# Supplementary Note: Single and Paired Substitutions in a Nanobody against Precorrin-2 Dehydrogenase

## The starting design and how it sits

The target is precorrin-2 dehydrogenase from Desulfovibrionaceae, an enzyme of siroheme biosynthesis; the chain shown may be one domain of it. The binder is a nanobody of 117 residues. All structures and binding effects described here are predictions; nothing has been measured.

Target sequence: MQYYPLFIDLTSANCLIVGAGNVGRRKLYSLIKAHTKHILIVDPLPPGQELKALLKEKTVCYKQRTFITEDILEKTLVFAATNDKKLNQSIATYCNLKGILCNIADAPSKGTFIVPSIVEKNGISIAISTNGNSPALSKKLRKDITEWLGDRYTPIVTLLSRLRPLVLKTSNITLDNTTLFNNILDSALSDAIQQKNRLQCEEILKNTLPNHLQIHIMELLHELV

Starting nanobody sequence: QVQLQESGGGLVQPGGSLRLSCAASGSILLLEMLGWYRQAPGKQRELVAAIFDNGVIRYADSVKGRFTISRDNAKNTVYLQMNSLKPEDTAVYYCTAYDPDDDVDYWGQGTQVTVSS

Predicted complex (target, then binder):
Amino acid sequence: MQYYPLFIDLTSANCLIVGAGNVGRRKLYSLIKAHTKHILIVDPLPPGQELKALLKEKTVCYKQRTFITEDILEKTLVFAATNDKKLNQSIATYCNLKGILCNIADAPSKGTFIVPSIVEKNGISIAISTNGNSPALSKKLRKDITEWLGDRYTPIVTLLSRLRPLVLKTSNITLDNTTLFNNILDSALSDAIQQKNRLQCEEILKNTLPNHLQIHIMELLHELV
Amino acid sequence: QVQLQESGGGLVQPGGSLRLSCAASGSILLLEMLGWYRQAPGKQRELVAAIFDNGVIRYADSVKGRFTISRDNAKNTVYLQMNSLKPEDTAVYYCTAYDPDDDVDYWGQGTQVTVSS
């Protein structure tokens, strides 16, 4: 496997986009969506009007000049998104020498990371890659998984998010907490919520929750059934 | 292939409100960004509002507090609620969407909004 899959938290990261054409603007979408701490965009041309509204973000800095090698320093991710293939390759070479992750949109195999196809729904993220072998298959998989996922897990994710702080407030034993959450996930609770069967949901929770948490059953099921 | 169709434009007095709708021909769940741009006569097109697939929202400074973007995934529709309209909001408003799989932007035909003083 050439690529190692991981999720990167960009909320404390500095990122660089070299090139502010359509490709660079699209990379900016991804970084804004990820709540990146600081985004530097470098391009010798003035920003186009479509880009200007995005540049008003405090996290986005546009420098109207050519790229210099110093721009890559202390960057978590670098996107080489210019029209100049030789420049993009030289950016990737500098990044590789410094151990900085670089993506080249028009030549992904020349960079050091790729951006996968992503399904993102209701607190669940799924990344899909065929490692560059079949973009058409990646697209089909993204569509199929999006349809399969639907809202299938939204109610149970909501219930578990309500339950977790209640459990952590009353218990210091992690093994007991894991068993509780596994019992809930292995039960018919998710199906019962989907069917809007309140009596079954209450019965399952009475059988899975410790006694001191059972006073919260109505709160846990609020607006789910 | 997604087709976008705007509706809800028209003539309104300053201080009035309009709600624009953008119906997509297919699922908007696969689209990373949905948004509204506007173009006044003789001016370049500018971003008004954007909503991303993870719920992040961005607005142009000129419309913050007055305009609200929202989406209805079940109806495959994007909305722009425009309140406290001003003559400078007069423009053709375009719905747009970004498909990351094909790396392509889709655009609607546009709907005219006119705020007459």

Residues are numbered sequentially along each chain, not by an antibody numbering scheme.

In the modelled complex, the nanobody lies across three helical stretches of the target, around residues 25 to 33, 49 to 56 and 139 to 147, with a few loop residues between them. The surface is rich in arginine and lysine, and the binder meets it with acidic side chains. In the third binding loop (CDR3), binder Asp101 and Asp102 form salt bridges with target Arg142 and Lys139, while binder Asp103 and Asp105 do the same with target Arg26 and, for Asp105, Arg25 as well. Binder Tyr98 lies against target Arg26 and Tyr29.

The first loop (CDR1) places binder Leu29 and Leu30 near target Thr146, with the backbone of Leu30 hydrogen-bonded to target Arg142. In the second loop (CDR2), binder Asp53 pairs with target Lys33, binder Asn54 hydrogen-bonds to the backbone of that same lysine, and binder Val56 touches target His35. Framework residues add contacts along the helix containing target Glu50, including a salt bridge from binder Arg45.

Each mutant below is compared with the parent sequence, meaning the best design up to that point. The first parent sequence is the starting design.

## Leucine 30 to methionine

The substitution is leucine 30 to methionine in CDR1, and the mutant ranks level with the parent sequence, which stays in place. Leu30 rests on target Arg142, Lys143 and Thr146 while its backbone hydrogen-bonds to Arg142. Met30 keeps every one of these contacts. The likely reason for the tie is that one flexible, hydrophobic side chain replaces another of similar size.

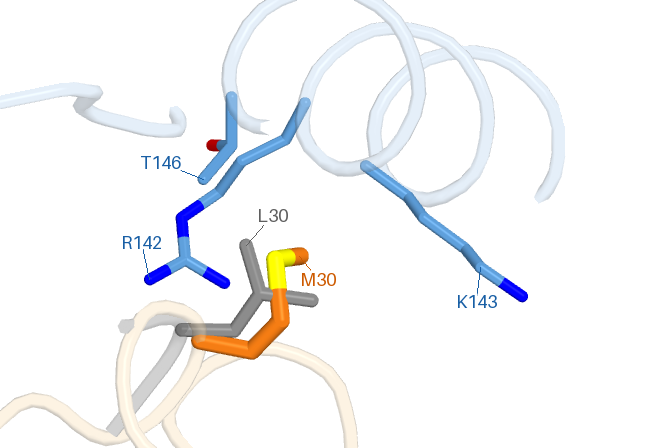
Leucine 30 to methionine beside target Arg142, Lys143 and Thr146, with the old side chain in gray, the new one in orange and target residues in blue. The close-ups each come from a single predicted structure, whose polar contacts are dashed; the description keeps to bonds found in a majority of the models.

## Valine 104 to alanine

Valine 104 to alanine, in CDR3, leaves predicted binding essentially unchanged, and the parent sequence is retained. Val104 sits at the margin of the interface, with only a glancing contact to target Arg26, and Ala104 has the same. Trimming a side chain that does so little at the surface would be expected to cost little.

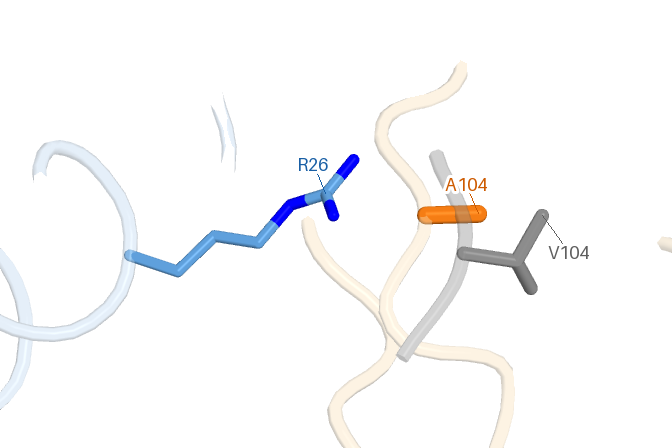
Valine 104 to alanine, shown with target Arg26.

## Asparagine 54 to isoleucine

Asparagine 54 to isoleucine, in CDR2, is predicted to impair binding severely, so the parent sequence is kept. Asn54 hydrogen-bonds through its side chain to the backbone of target Lys33 and also touches target Glu120. With Ile54, the model no longer settles on a reliable placement of the binder, so no new contacts can be read. A plausible cause is that isoleucine's hydrocarbon side chain cannot make the hydrogen bond.

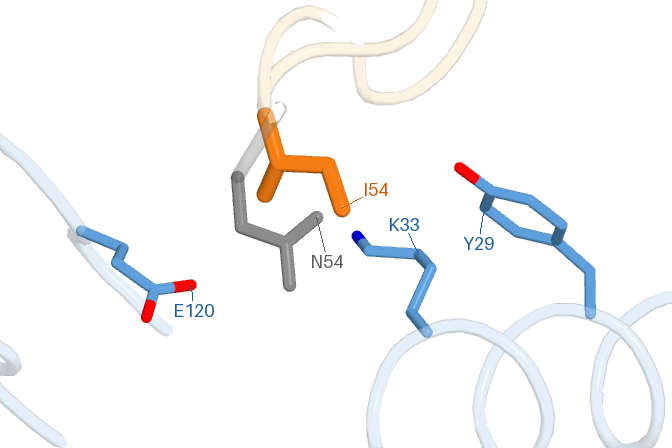
Asparagine 54 to isoleucine, shown with target Tyr29, Lys33 and Glu120.

## Leucine 29 to threonine

With leucine 29 changed to threonine in CDR1, the mutant ranks about equal to the parent sequence, which carries on unchanged. Leu29 touches target Thr146, whereas Thr29 leans on target Lys143. Neighboring binder Leu30 loses its packing on target Arg142, Lys143 and Thr146. In exchange, binder Asp99 gains a salt bridge with Arg142, and binder Leu47 and Arg58 pick up contacts with target Glu50 and Leu54. These gains and losses may roughly cancel.

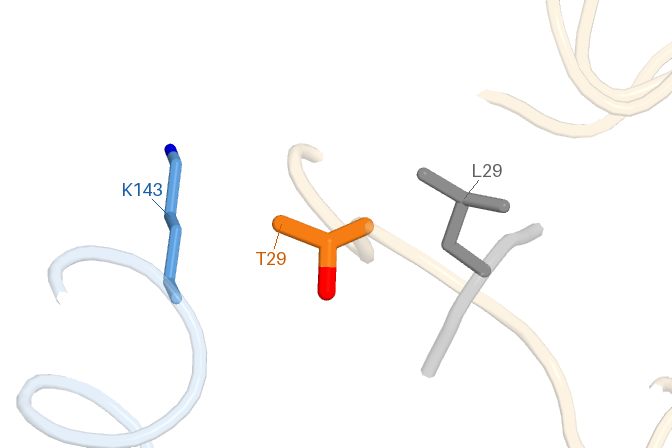
Leucine 29 to threonine near target Lys143, with the old binder laid onto the new pose.

## Asparagine 54 to aspartate

Asparagine 54 to aspartate ranks far worse than the parent sequence, which remains the reference. The two side chains are nearly the same size, but Asp54 carries a negative charge where Asn54 is neutral. Here too the predicted binding position becomes unreliable, and the fate of the hydrogen bond to target Lys33 is unknown. Repulsion from nearby target Glu120 is one likely contributor, since the new charge has the same sign.

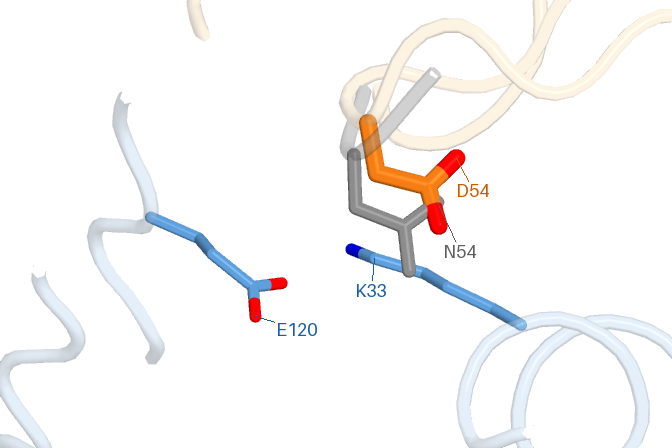
Asparagine 54 to aspartate, shown with target Lys33 and Glu120.

## Valine 56 to tryptophan

Valine 56 to tryptophan, in CDR2, is predicted to diminish binding, and the parent sequence stands. Val56 lies against target His35; Trp56 gives up that contact and rests on target Ile32 instead. Elsewhere, binder Glu32 loses its hydrogen bond to target Ser30, binder Gln44 its contact with target Gln49, and binder Leu47 its contact with target Leu54. The large aromatic ring is probably too bulky for this spot without disturbing its surroundings.

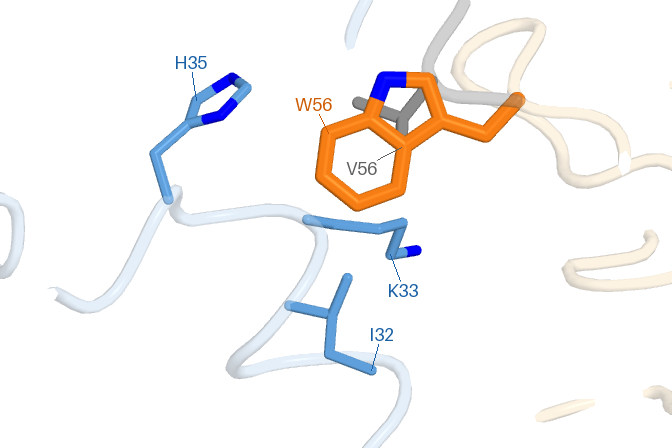
Valine 56 to tryptophan, shown with target Ile32, Lys33 and His35.

## Valine 56 to isoleucine

Valine 56 to isoleucine ranks better than the parent sequence, and the mutant becomes the new parent. Where Val56 reaches only target His35, Ile56 touches Ile32, Lys33 and His35 together. Binder Arg58 also gains a contact with target Leu54, although binder Glu32 loses its hydrogen bond to target Ser30. The extra carbon of isoleucine likely fills the space more fully while staying far smaller than tryptophan.

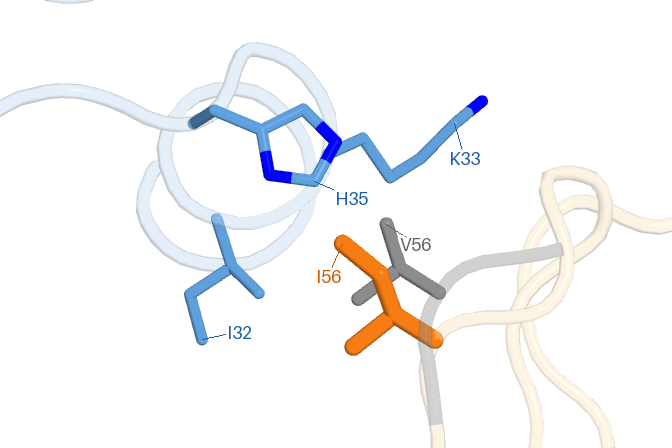
Valine 56 to isoleucine, shown with target Ile32, Lys33 and His35.

## Valine 104 to alanine, with isoleucine 56 in place

The same valine 104 to alanine substitution, now made alongside Ile56, again ranks about the same as the parent sequence, and it is not carried forward. Position 104 still only grazes target Arg26, whether it holds valine or alanine. Binder Asp103 no longer packs on Arg26, but this small loss comes with no clear change in predicted binding.

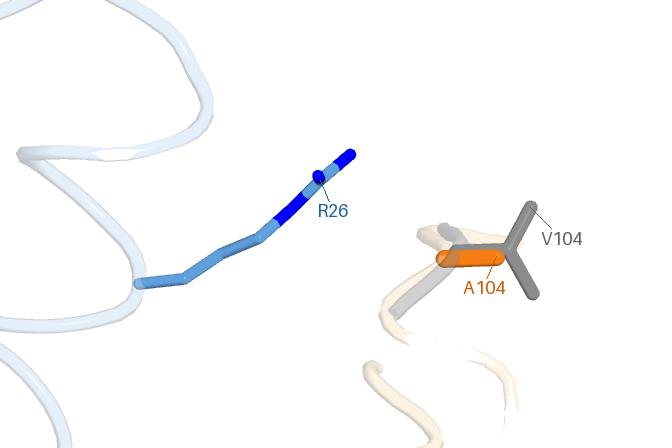
Valine 104 to alanine in the isoleucine 56 parent, shown with target Arg26.

## Isoleucine 56 to arginine

Isoleucine 56 to arginine is predicted to impair binding, so Ile56 stays in the parent sequence. Arg56 gains a hydrogen bond to target His35 and keeps its packing there, but the contacts with target Ile32 and Lys33 disappear. Binder Glu32 regains its hydrogen bond to target Ser30, which does not make up the difference. A positive charge is probably a poor fit beside target Lys33.

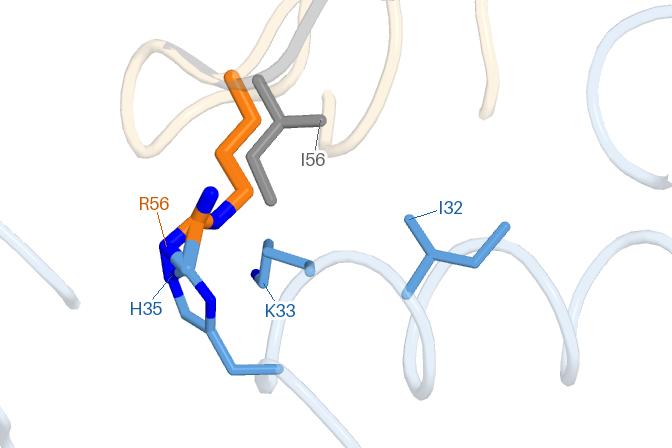
Isoleucine 56 to arginine, shown with target Ile32, Lys33 and His35.

## Leucine 30 to isoleucine with proline 100 to arginine

Two substitutions are made together, leucine 30 to isoleucine in CDR1 and proline 100 to arginine in CDR3. The double mutant is predicted to boost binding and becomes the parent sequence. Leu30 had touched target Arg142, Lys143 and Thr146, but Ile30 has no steady contact in this model. Pro100 had only brushed Arg142, whereas Arg100 hydrogen-bonds through its side chain to the backbone of target Pro116 and rests on target Ile118. Arginine's long, polar side chain may explain the new reach, but the two changes were not separated, so neither can be credited alone.

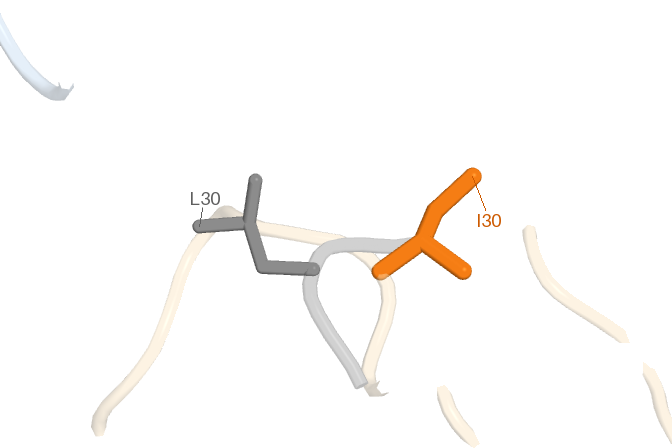
Leucine 30 to isoleucine, with the old binder laid onto the new pose and no target residue close enough to be drawn.

## Valine 104 to alanine, with isoleucine 30 and arginine 100 in place

Valine 104 to alanine, repeated in this newer background, ranks better than the parent sequence and is carried forward. The contact at position 104 does not explain this, since Ala104 still merely grazes target Arg26. The differences appear elsewhere: the backbone of binder Ile28 hydrogen-bonds to target Arg142, binder Glu32 forms a salt bridge with target Lys33, and binder Tyr37 hydrogen-bonds to the backbone of target Glu50. Because the same substitution is neutral in two earlier backgrounds, its benefit is best treated as uncertain and dependent on context.

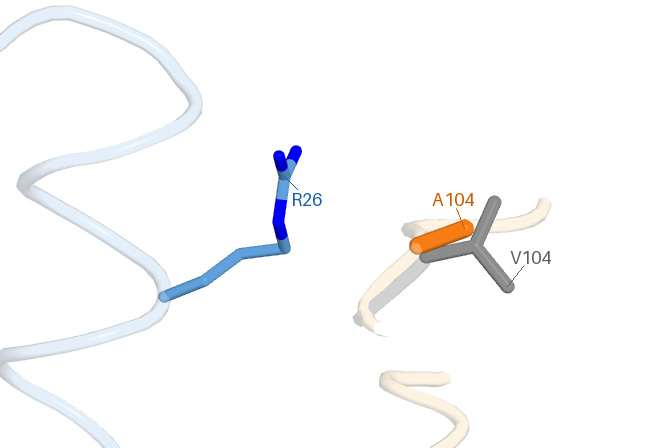
Valine 104 to alanine in the parent carrying isoleucine 30 and arginine 100, shown with target Arg26.

## Tyrosine 98 to phenylalanine

Tyrosine 98 to phenylalanine, in CDR3, ranks far worse, and the parent sequence is unchanged. Phe98 still lies against target Arg26 and Tyr29, just as Tyr98 does. The backbone hydrogen bond to target Arg142 passes from binder Ile28 to binder Ile30, and binder Asp101 gains one to target Ser117. These contacts do not account for so large a drop. The substitution removes only a hydroxyl group, and Tyr98 shows no hydrogen bond to the target through it.

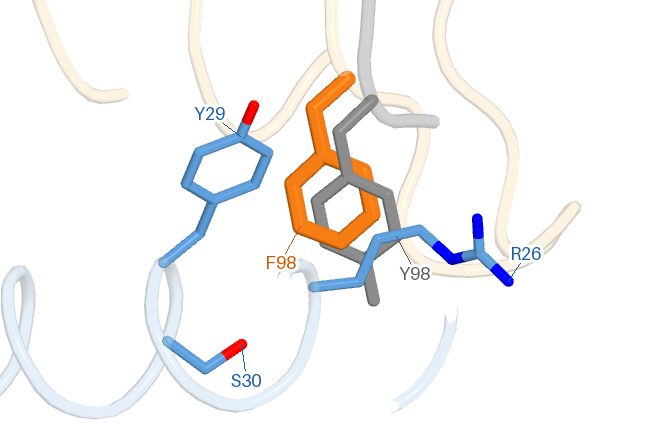
Tyrosine 98 to phenylalanine, shown with target Arg26, Tyr29 and Ser30.

## Methionine 33 to tyrosine

Methionine 33 to tyrosine, in CDR1, is predicted to diminish binding by a large margin, and the parent sequence holds. Both Met33 and Tyr33 rest on target Tyr29, so the local contact survives. Losses appear farther away: the backbone hydrogen bond from binder Ile28 to target Arg142, the hydrogen bond from binder Arg100 to the backbone of target Pro116, and the contact between binder Gln44 and target Gln49. The bulkier, more rigid tyrosine may shift the binder enough to break them.

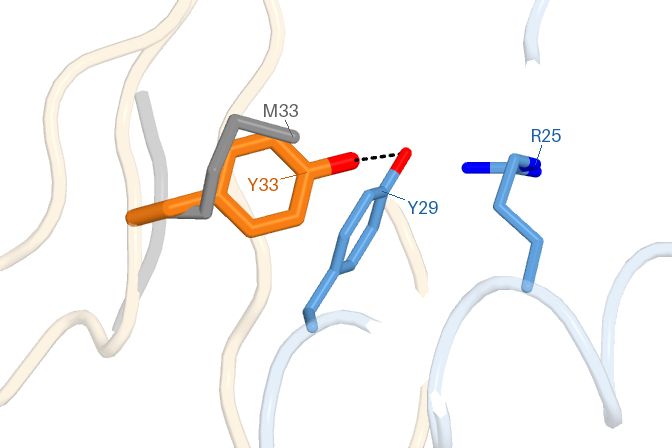
Methionine 33 to tyrosine, shown with target Arg25 and Tyr29.

## Isoleucine 28 to threonine with aspartate 103 to asparagine

This mutant pairs isoleucine 28 to threonine in CDR1 with aspartate 103 to asparagine in CDR3. It ranks worse, and the parent sequence is kept. Ile28 touches target Lys143 and Thr146 and hydrogen-bonds through its backbone to target Arg142; Thr28 retains only a faint contact with Lys143. Asn103 keeps the backbone hydrogen bond to target Arg26 but loses the salt bridges with Arg26 and Lys27, as expected when a negative charge is removed. How much each substitution contributes remains unresolved.

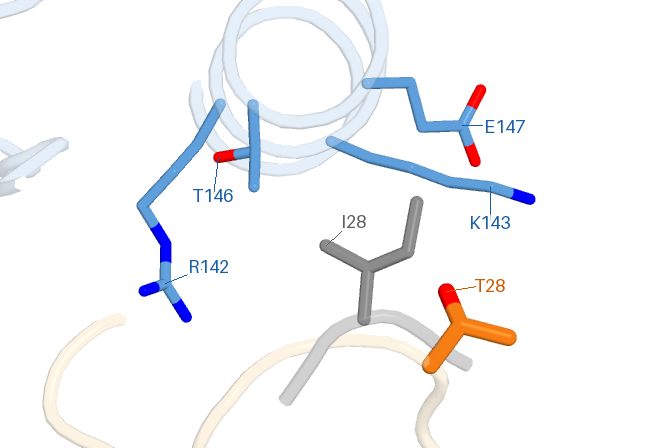
Isoleucine 28 to threonine, shown with target Arg142, Lys143, Thr146 and Glu147.

## Arginine 100 to histidine with aspartate 101 to alanine

Here arginine 100 to histidine and aspartate 101 to alanine are combined in CDR3. The pair is predicted to impair binding, and the parent sequence remains as it was. His100 rests on target Ile118 but lacks Arg100's hydrogen bond to the backbone of target Pro116. Ala101 still touches target Arg142, yet loses the contact with Lys139 and the salt bridge with Arg142, which an uncharged side chain cannot form. Again, the two effects cannot be told apart.

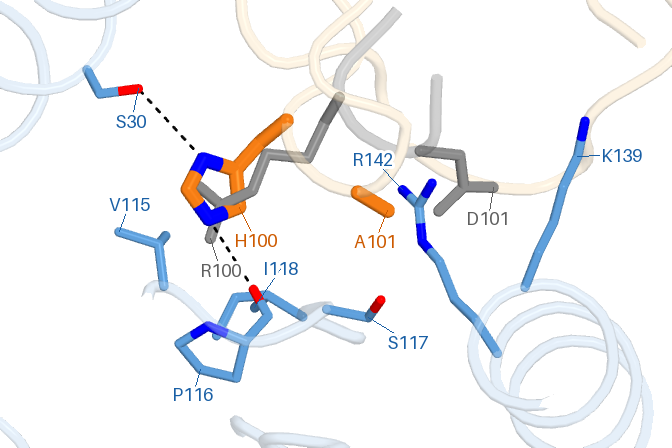
Arginine 100 to histidine and aspartate 101 to alanine, shown with target Ser30, Val115, Pro116, Ser117, Ile118, Lys139 and Arg142.

## The final design

The best design overall is the parent sequence that stands after the last mutant. It differs from the starting design by four substitutions: leucine 30 to isoleucine, valine 56 to isoleucine, proline 100 to arginine and valine 104 to alanine. It ranks far better than the starting design, and its interface is modelled with confidence.

Final nanobody sequence: QVQLQESGGGLVQPGGSLRLSCAASGSILILEMLGWYRQAPGKQRELVAAIFDNGIIRYADSVKGRFTISRDNAKNTVYLQMNSLKPEDTAVYYCTAYDRDDDADYWGQGTQVTVSS

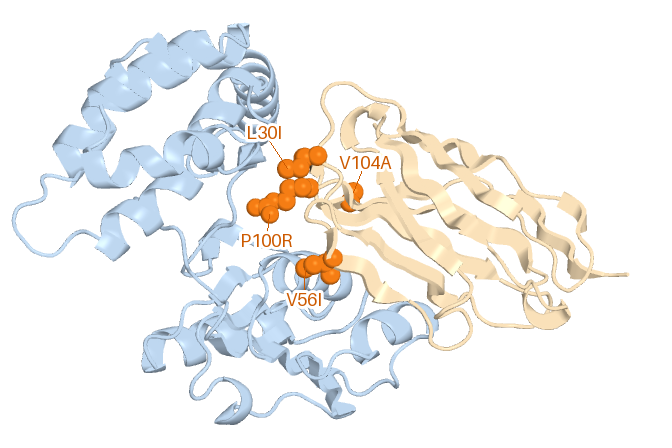
The whole final complex, with the target in pale blue, the binder in pale orange and the side chains that differ from the starting design as orange spheres.

## What this target wants from a binder

The predictions favor an acidic CDR3 against the target's basic surface. Binder Asp101, Asp102, Asp103 and Asp105 all form salt bridges with target arginines or lysines, and the two mutants that neutralize Asp103 or Asp101 both rank worse, though each carries a second substitution. Position 100 appears to suit a long, polar arginine that can reach the backbone of target Pro116, with the same reservation about paired changes.

In CDR2, position 54 calls for asparagine: neither a hydrophobic replacement nor a negatively charged one is tolerated in the models. Position 56 favors a mid-sized hydrophobic side chain, with isoleucine ahead of valine, while bulky tryptophan and charged arginine are best avoided.

Tyrosine is strongly preferred over phenylalanine at position 98, for reasons the contacts leave open, and methionine is strongly preferred over tyrosine at position 33. The rest of CDR1 looks more forgiving. Position 29 accepts leucine or threonine, and position 30 accepts leucine or methionine, with isoleucine tested only alongside Arg100. Isoleucine at position 28 seems worth keeping, although its replacement was tested only together with the loss of Asp103. Alanine at position 104 is at worst neutral and helps in one background.

Overall, the predictions favor keeping negative charge opposite the target's arginines and lysines, preserving the hydrogen bond to the backbone of target Lys33, and filling the space near target Ile32 and His35 without overcrowding it.